Redesigning an antibody Fv against a Fido domain-containing protein, step by step

The target is a Fido domain-containing protein from Candidatus Aenigmatarchaeota archaeon, and the sequence here may be only one domain of it. The binder is an antibody Fv, a VH paired with a VL. Every structure and every outcome below is computed from models; nothing has been tested in the laboratory.

Target: MNSEYIISKDQIKWINRKYGGGLRSDAEIESALHLGKGKSAFRKIAYLWRAILVGHPFTDGNKRTALITALTMLKACKIKTGKKVNENLVSGIRKIAGENVTNVNRIERLIRYAVTGD
Starting design: VH: QVQLQESGPGLVKPSQTLSLTCTVSGYSITSGGLWNWIRQHPGKGLEWIGYINSSGSTEYNPSLKSRVTISRDTSKNQFSLKLSSVTAADTAVYYCARSTVFDGYWGQGTLVTVSS VL: DVVMTQSPLSLPVTLGQPASISCRSSQSLLKSKAVPGFEWFQQRPGQSPRLLIYGVDDRASGVPDRFSGSGSGTDFTLKISRVEAEDVGVYYCYQDLKLPGTFGQGTKLEIK

The predicted pose of the binder on its target:
Amino acid sequence: MNSEYIISKDQIKWINRKYGGGLRSDAEIESALHLGKGKSAFRKIAYLWRAILVGHPFTDGNKRTALITALTMLKACKIKTGKKVNENLVSGIRKIAGENVTNVNRIERLIRYAVTGD
Amino acid sequence: QVQLQESGPGLVKPSQTLSLTCTVSGYSITSGGLWNWIRQHPGKGLEWIGYINSSGSTEYNPSLKSRVTISRDTSKNQFSLKLSSVTAADTAVYYCARSTVFDGYWGQGTLVTVSS
Amino acid sequence: DVVMTQSPLSLPVTLGQPASISCRSSQSLLKSKAVPGFEWFQQRPGQSPRLLIYGVDDRASGVPDRFSGSGSGTDFTLKISRVEAEDVGVYYCYQDLKLPGTFGQGTKLEIK
Repeated sequence: MNSEYIISKDQIKWINRKYGGGLRSDAEIESALHLGKGKSAFRKIAYLWRAILVGHPFTDGNKRTALITALTMLKACKIKTGKKVNENLVSGIRKIAGENVTNVNRIERLIRYAVTGD
Repeated sequence: QVQLQESGPGLVKPSQTLSLTCTVSGYSITSGGLWNWIRQHPGKGLEWIGYINSSGSTEYNPSLKSRVTISRDTSKNQFSLKLSSVTAADTAVYYCARSTVFDGYWGQGTLVTVSS
Repeated sequence: DVVMTQSPLSLPVTLGQPASISCRSSQSLLKSKAVPGFEWFQQRPGQSPRLLIYGVDDRASGVPDRFSGSGSGTDFTLKISRVEAEDVGVYYCYQDLKLPGTFGQGTKLEIK
């Protein structure tokens, strides 16, 4: 069993399918998964958020897919979340999408603050 | 919260088309989730028939695909099942259900009997 | 199609004792640490199914903590730590990670 990935491309597409989207291209998601190899959970999420929120691989549901992908990955890493963390993640998603944030360090800091409160 | 209610005839003759409607309240069928039809034959397990998604796209179980159509009426917040050329093997309790990543809400189910 | 195989199909249990239900998928549902697309449903006598566990081990709203799920690869388990009379019914595993969505055959839990 290869455990290098927290989440697979098929699982991200499954999440989007639940919310009415269609796939335009999975190329940026695939690239983000490869860039995340060997990186922290927060960095892995940051690459995927950039791919989903700025790259728009889906015709609909990109923000909701980004949120649920992050929550799924944090759970798989046994990192606790709750109402405050979820609200902060939503706020970060809106900022990234609205400002087209492409700097992965900045995206990772948003995720880290949402989860850790720092 | 979300409520789903199946309606339609409980008795259908062989070779006819089974037609059911699911009326949804408490949530718009265009706002998210998969809107499924699932059936349960007496004494057997559950079988997924297919869904219509919030954008109107459909997916069907390959075992039934040649006979199934799922459609919706967004103005009435309803989605419907048609199953053509029915036989006694199609006798089952039919459920409509909403599924998302975190939840699944089912209607109460309606028995459809296929009999002469 | 992913075939979901449950065992046992009939499970008589003494009230207050633990119960365990197994589900095996014909294809691996776990290519990673995350486990979306696998669920357990409970169907009480005369009722429609209700979601019990999602994501292999997350309890749905209103589900008592005596229910727990676990799984890896192709093997998944639902456990009830202490069976109560209200737990009588049929339990189904389900996956829709790979279409078509497929259910296990069901496990009928009865009180001895």

The site combines helix residues, among them Q11, W14, I15, R17, K18, I68, T72 and K75, with loop residues Y5 to S8 and G20. It offers a greasy patch around W14, I15 and I68, ringed by the positive charges of R17, K18, R64 and K75. Binder residues carry the prefix H: or L: and are numbered sequentially along each chain; target residues have no prefix. The template is the best design so far, and each step edits it.

Q: H:L34 sits in CDR-H1 and packs its greasy side chain on K18. What does the edit H:L34E do?

A: The edited design scores above the template, so E34 is carried forward. In the model, H:E34 packs on R17 and K18 and forms salt bridges with both. An acid probably suits this spot because both neighbors are positively charged. Some H:T100 and H:V101 contacts are lost along the way.

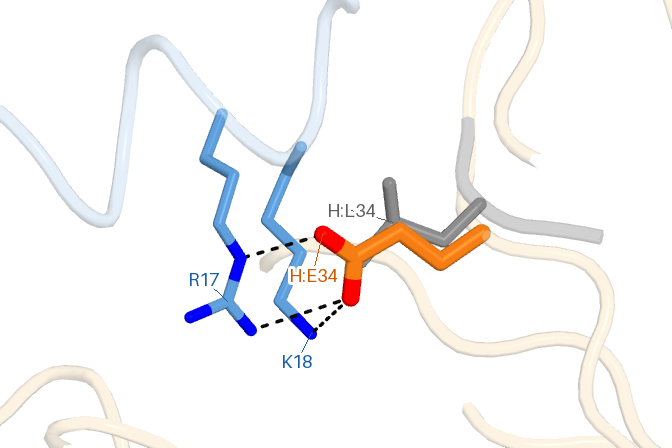
Close-up of H:L34E with target residues R17 and K18; the old side chain is gray, the new one orange and the target blue. In every panel, a dashed line is a polar contact in that particular model; the discussion ignores those that don't recur across predictions.

Q: In CDR-L1, L:G37 has no side chain and only just reaches W14. How does the template respond to L:G37R?

A: It responds badly: the edit scores far below the template and is dropped. The new arginine does pack on W14, but neighboring L:P36 loses its packing on Q11 and W14. A long, charged side chain may be displacing a better-suited neighbor.

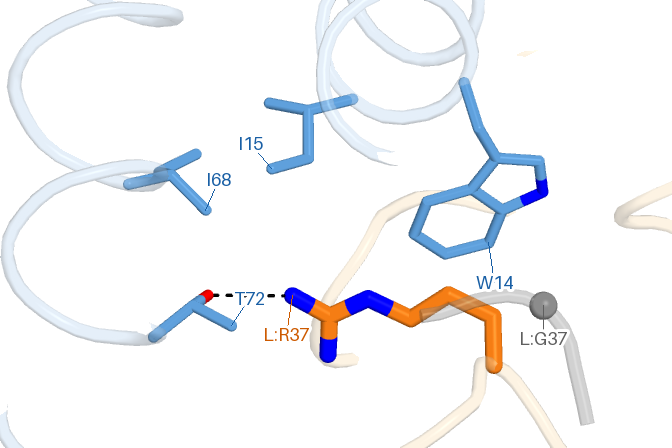
Close-up of L:G37R with target residues W14, I15, I68 and T72.

Q: Two positions earlier, L:V35 lies at the edge of the interface, with slight contact to Q11 and T72. What follows from L:V35H?

A: Little changes. The edit scores level with the template, which stays as it is. L:H35 has only a slight contact with Q11, and small gains and losses elsewhere show no clear direction. A side chain that meets so little of the target probably has little influence.

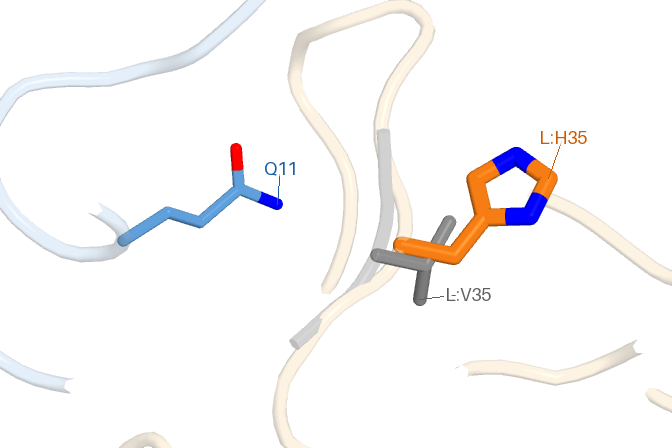
Close-up of L:V35H with target residue Q11.

Q: H:N53, in CDR-H2, makes light contact with R17 and G20. Where does H:N53H leave the design?

A: Far below the template, so asparagine stays. Yet the modeled histidine packs on R17 and G20, and its side chain hydrogen-bonds to the backbone of both. The contacts do not explain the drop.

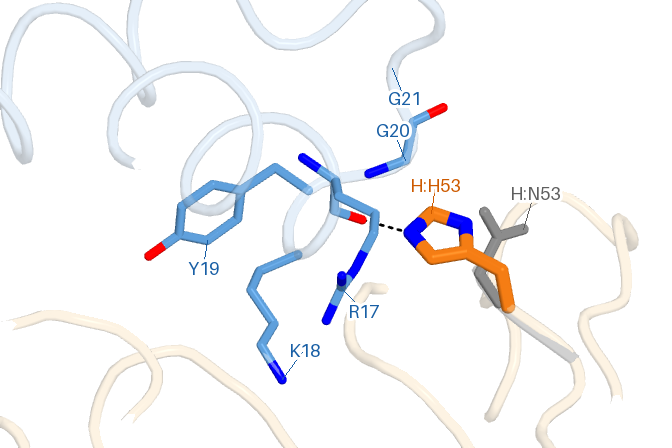
Close-up of H:N53H with target residues R17, K18, Y19, G20 and G21.

Q: Three edits now arrive together: H:G32S and H:G33E in CDR-H1, and H:S99A in CDR-H3. H:G32 barely reaches K18, H:G33 pairs with K18 backbone to backbone, and H:S99 hydrogen-bonds to K18. What is their joint effect?

A: The set scores far below the template, and none of it is kept. H:S32 packs on Y19 and H:E33 keeps the backbone pairing, but H:A99 loses the hydrogen bond to K18. Alanine's side chain has no polar group to replace it, which may contribute, though the three effects cannot be separated.

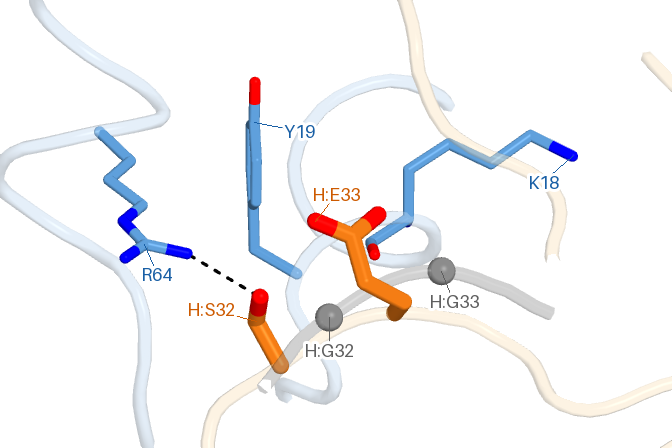
Close-up of H:G33E and H:G32S with target residues K18, Y19 and R64.

Q: L:D57, in CDR-L2, forms a salt bridge with K75. What happens with L:D57S?

A: The result is about even with the template, and the aspartate stays. L:S57 has no steady contact with the target, so a salt bridge disappears at little predicted cost. Nearby L:D58 also pairs with K75, which may soften the loss.

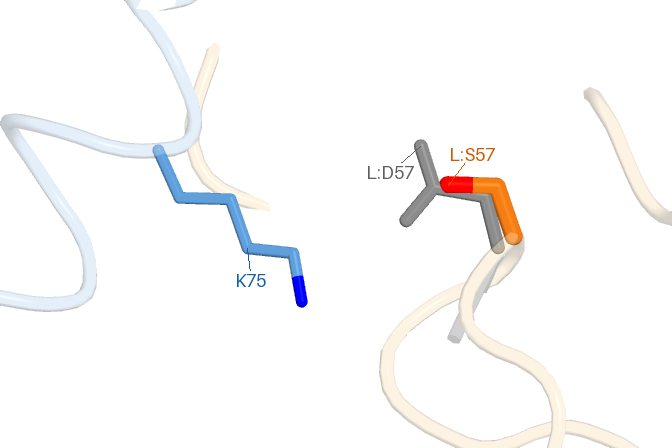
Close-up of L:D57S with target residue K75.

Q: The next step combines H:G33R in CDR-H1, L:A34T in CDR-L1 and L:D57G in CDR-L2. H:G33 pairs with the backbone of K18, L:A34 uses its backbone to hydrogen-bond to Q11, and L:D57 bridges to K75. Does the combination help or hurt?

A: It hurts: the trio scores below the template and is set aside. Both backbone interactions survive and L:T34 adds packing on T72 and A76, but the K75 bridge is gone and H:V101 no longer packs on W14 and Y19. Arginine brings positive charge toward a positively charged area, a possible handicap, but no single edit can be blamed.

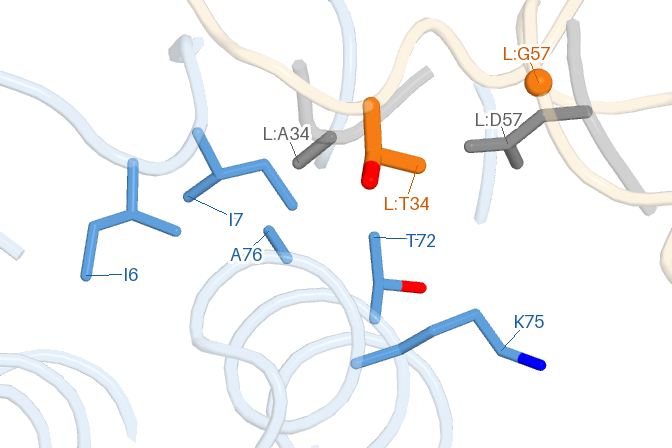
Close-up of L:A34T and L:D57G with target residues I6, I7, T72, K75 and A76.

Q: H:S54, in CDR-H2, only grazes Y19 and G20. What does H:S54D change?

A: This edit scores below the template, and serine remains. The aspartate side chain gains a hydrogen bond to the backbone of G20, so the listed contacts look richer, not poorer. They give no reason for the decline.

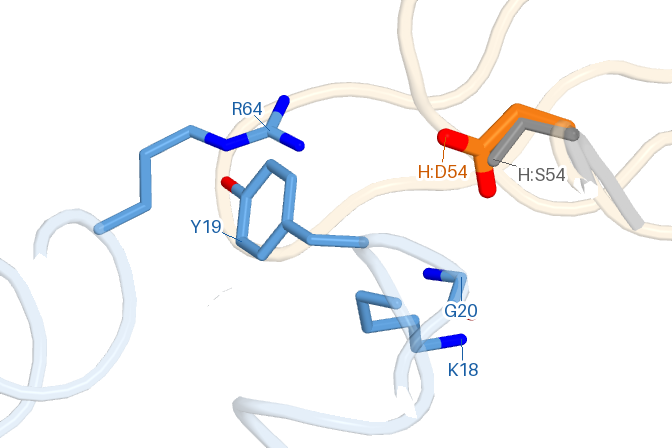
Close-up of H:S54D with target residues K18, Y19, G20 and R64.

Q: L:P36, in CDR-L1, packs on Q11, W14 and T72. How does L:P36L compare?

A: Leucine scores above the template and is carried forward. L:L36 keeps those three contacts and adds I15, while L:S32 loses a hydrogen bond to the backbone of I6. The likely benefit is a larger greasy side chain covering more of a greasy patch.

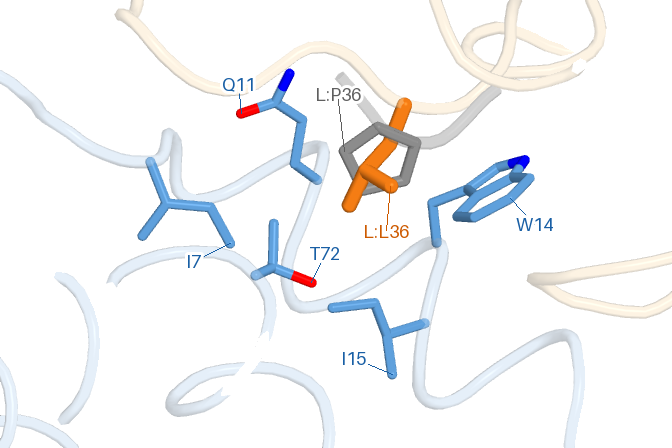
Close-up of L:P36L with target residues I7, Q11, W14, I15 and T72.

Q: L:L97, in CDR-L3, also packs on Q11 and W14. What comes of the edit L:L97Y?

A: No real change: it scores about the same as the template, and leucine is retained. L:Y97 packs on the same two residues, so the aromatic ring appears to substitute for leucine without improving on it. A few heavy-chain contacts with Y19 appear, with no evident gain.

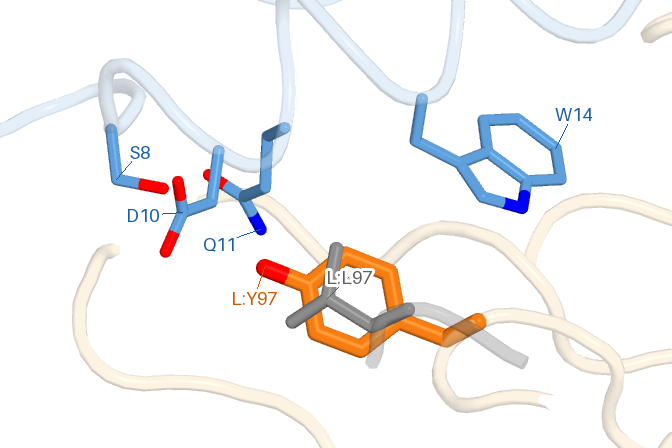
Close-up of L:L97Y with target residues S8, D10, Q11 and W14.

Q: H:S55, in CDR-H2, packs on G20, and its side chain hydrogen-bonds to that residue's backbone. What is the effect of H:S55G?

A: The score matches the template closely, and the serine stays. H:G55 barely meets G20, but neighboring H:S54 now hydrogen-bonds to the backbone of G20. That replacement may be why so little is lost.

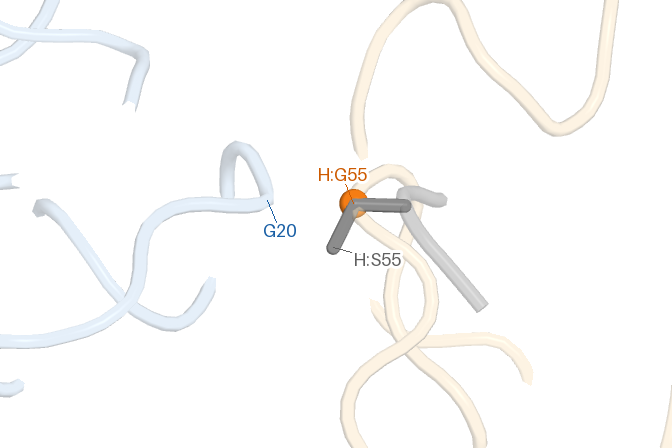
Close-up of H:S55G with target residue G20.

Q: Another three-part step pairs H:T100D and H:F102Y, both in CDR-H3, with L:L30S in CDR-L1. H:T100 lightly touches W14 and K18, H:F102 packs on I68, and L:L30 has no steady target contact. Where does the set land?

A: It lands above the template, and all three edits are carried forward. H:D100 lies lightly against W14, K18 and Y19, H:Y102 still packs on I68, and L:S30 remains clear of the target. An acid near K18 may help, but the contacts barely change and the gain cannot be assigned to any one edit.

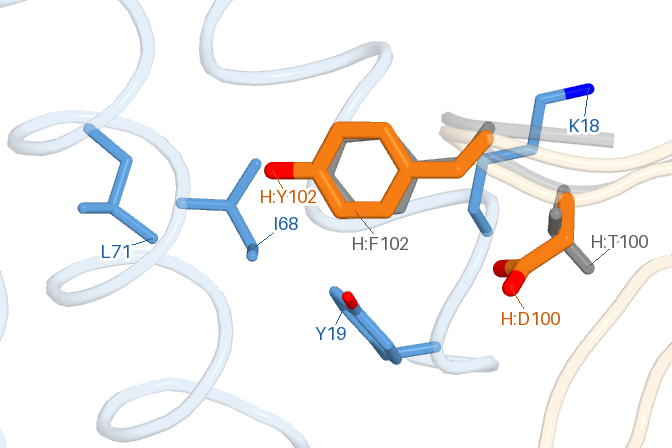
Close-up of H:F102Y and H:T100D with target residues K18, Y19, I68 and L71.

Q: Now H:S99D in CDR-H3 joins L:L36P in CDR-L1 and L:L97F in CDR-L3. H:S99 hydrogen-bonds to K18, L:L36 packs on Q11, W14, I15 and T72, and L:L97 packs on Q11 and W14. How does this set fare?

A: It falls far below the template and is rejected. H:D99 gains a salt bridge with K18 and L:F97 reaches D10 as well, but L:P36 loses I15 and T72. Less greasy coverage may be part of the problem; the mixture hides each edit's share.

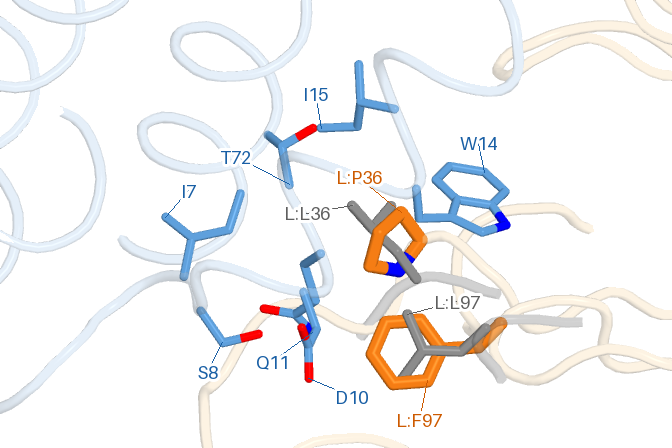
Close-up of L:L97F and L:L36P with target residues I7, S8, D10, Q11, W14, I15 and T72.

Q: L:L99, in CDR-L3, packs on R17. What does L:L99W do to the design?

A: It scores below the template, so leucine stays. L:W99 has no steady target contact, H:Y51 also stops packing on R17, and H:S99 loses its hydrogen bond to K18. The bulkier tryptophan probably fits this spot poorly.

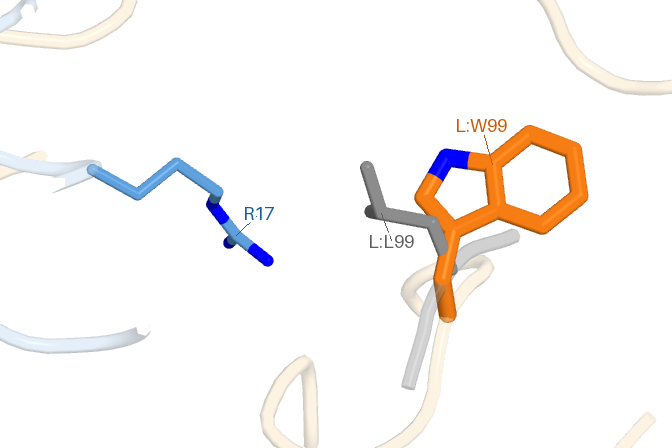
Close-up of L:L99W with target residue R17.

The best design overall is therefore the template carrying H:L34E, H:T100D, H:F102Y, L:L30S and L:P36L. It scores far above the starting design.

Final design: VH: QVQLQESGPGLVKPSQTLSLTCTVSGYSITSGGEWNWIRQHPGKGLEWIGYINSSGSTEYNPSLKSRVTISRDTSKNQFSLKLSSVTAADTAVYYCARSDVYDGYWGQGTLVTVSS VL: DVVMTQSPLSLPVTLGQPASISCRSSQSLSKSKAVLGFEWFQQRPGQSPRLLIYGVDDRASGVPDRFSGSGSGTDFTLKISRVEAEDVGVYYCYQDLKLPGTFGQGTKLEIK

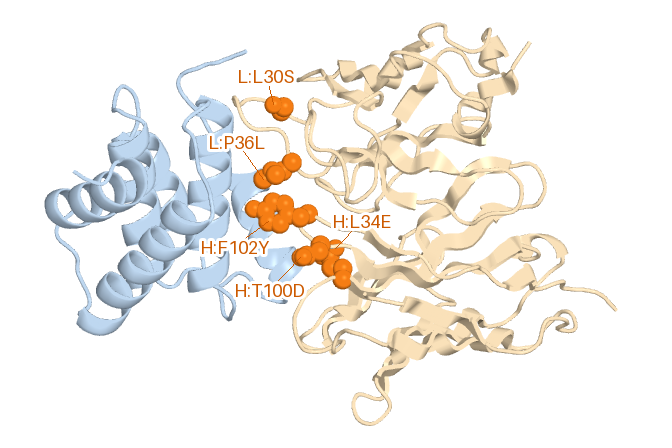
The whole final complex, with the target pale blue, the binder pale orange and the side chains that differ from the start shown as orange spheres.

What does this target want from a binder? The predictions favor an acid at H:34, facing R17 and K18, and L:D96 adds modeled salt bridges to the same pair. They favor a greasy side chain at L:36 over Q11, W14, I15 and T72, with leucine ahead of proline. H:V101 and H:Y102 cover the neighboring ground around W14 and I68, although the tyrosine was tested only alongside other edits.

Some positions look tolerant. L:97 accepts leucine or tyrosine, while phenylalanine appeared only in a losing mixture. L:V35H, L:D57S and H:S55G each change little on their own.

Others call for caution. The predictions favor keeping glycine at L:37, asparagine at H:53, serine at H:54 and leucine at L:99. At H:33, both glutamate and arginine appear only in losing sets, so glycine is the safer choice, not a proven need. H:S99 is similar: its replacements, alanine and aspartate, were never tried alone. Finally, added contacts are not enough: H:N53H and H:S54D both gain hydrogen bonds in the models and still score lower.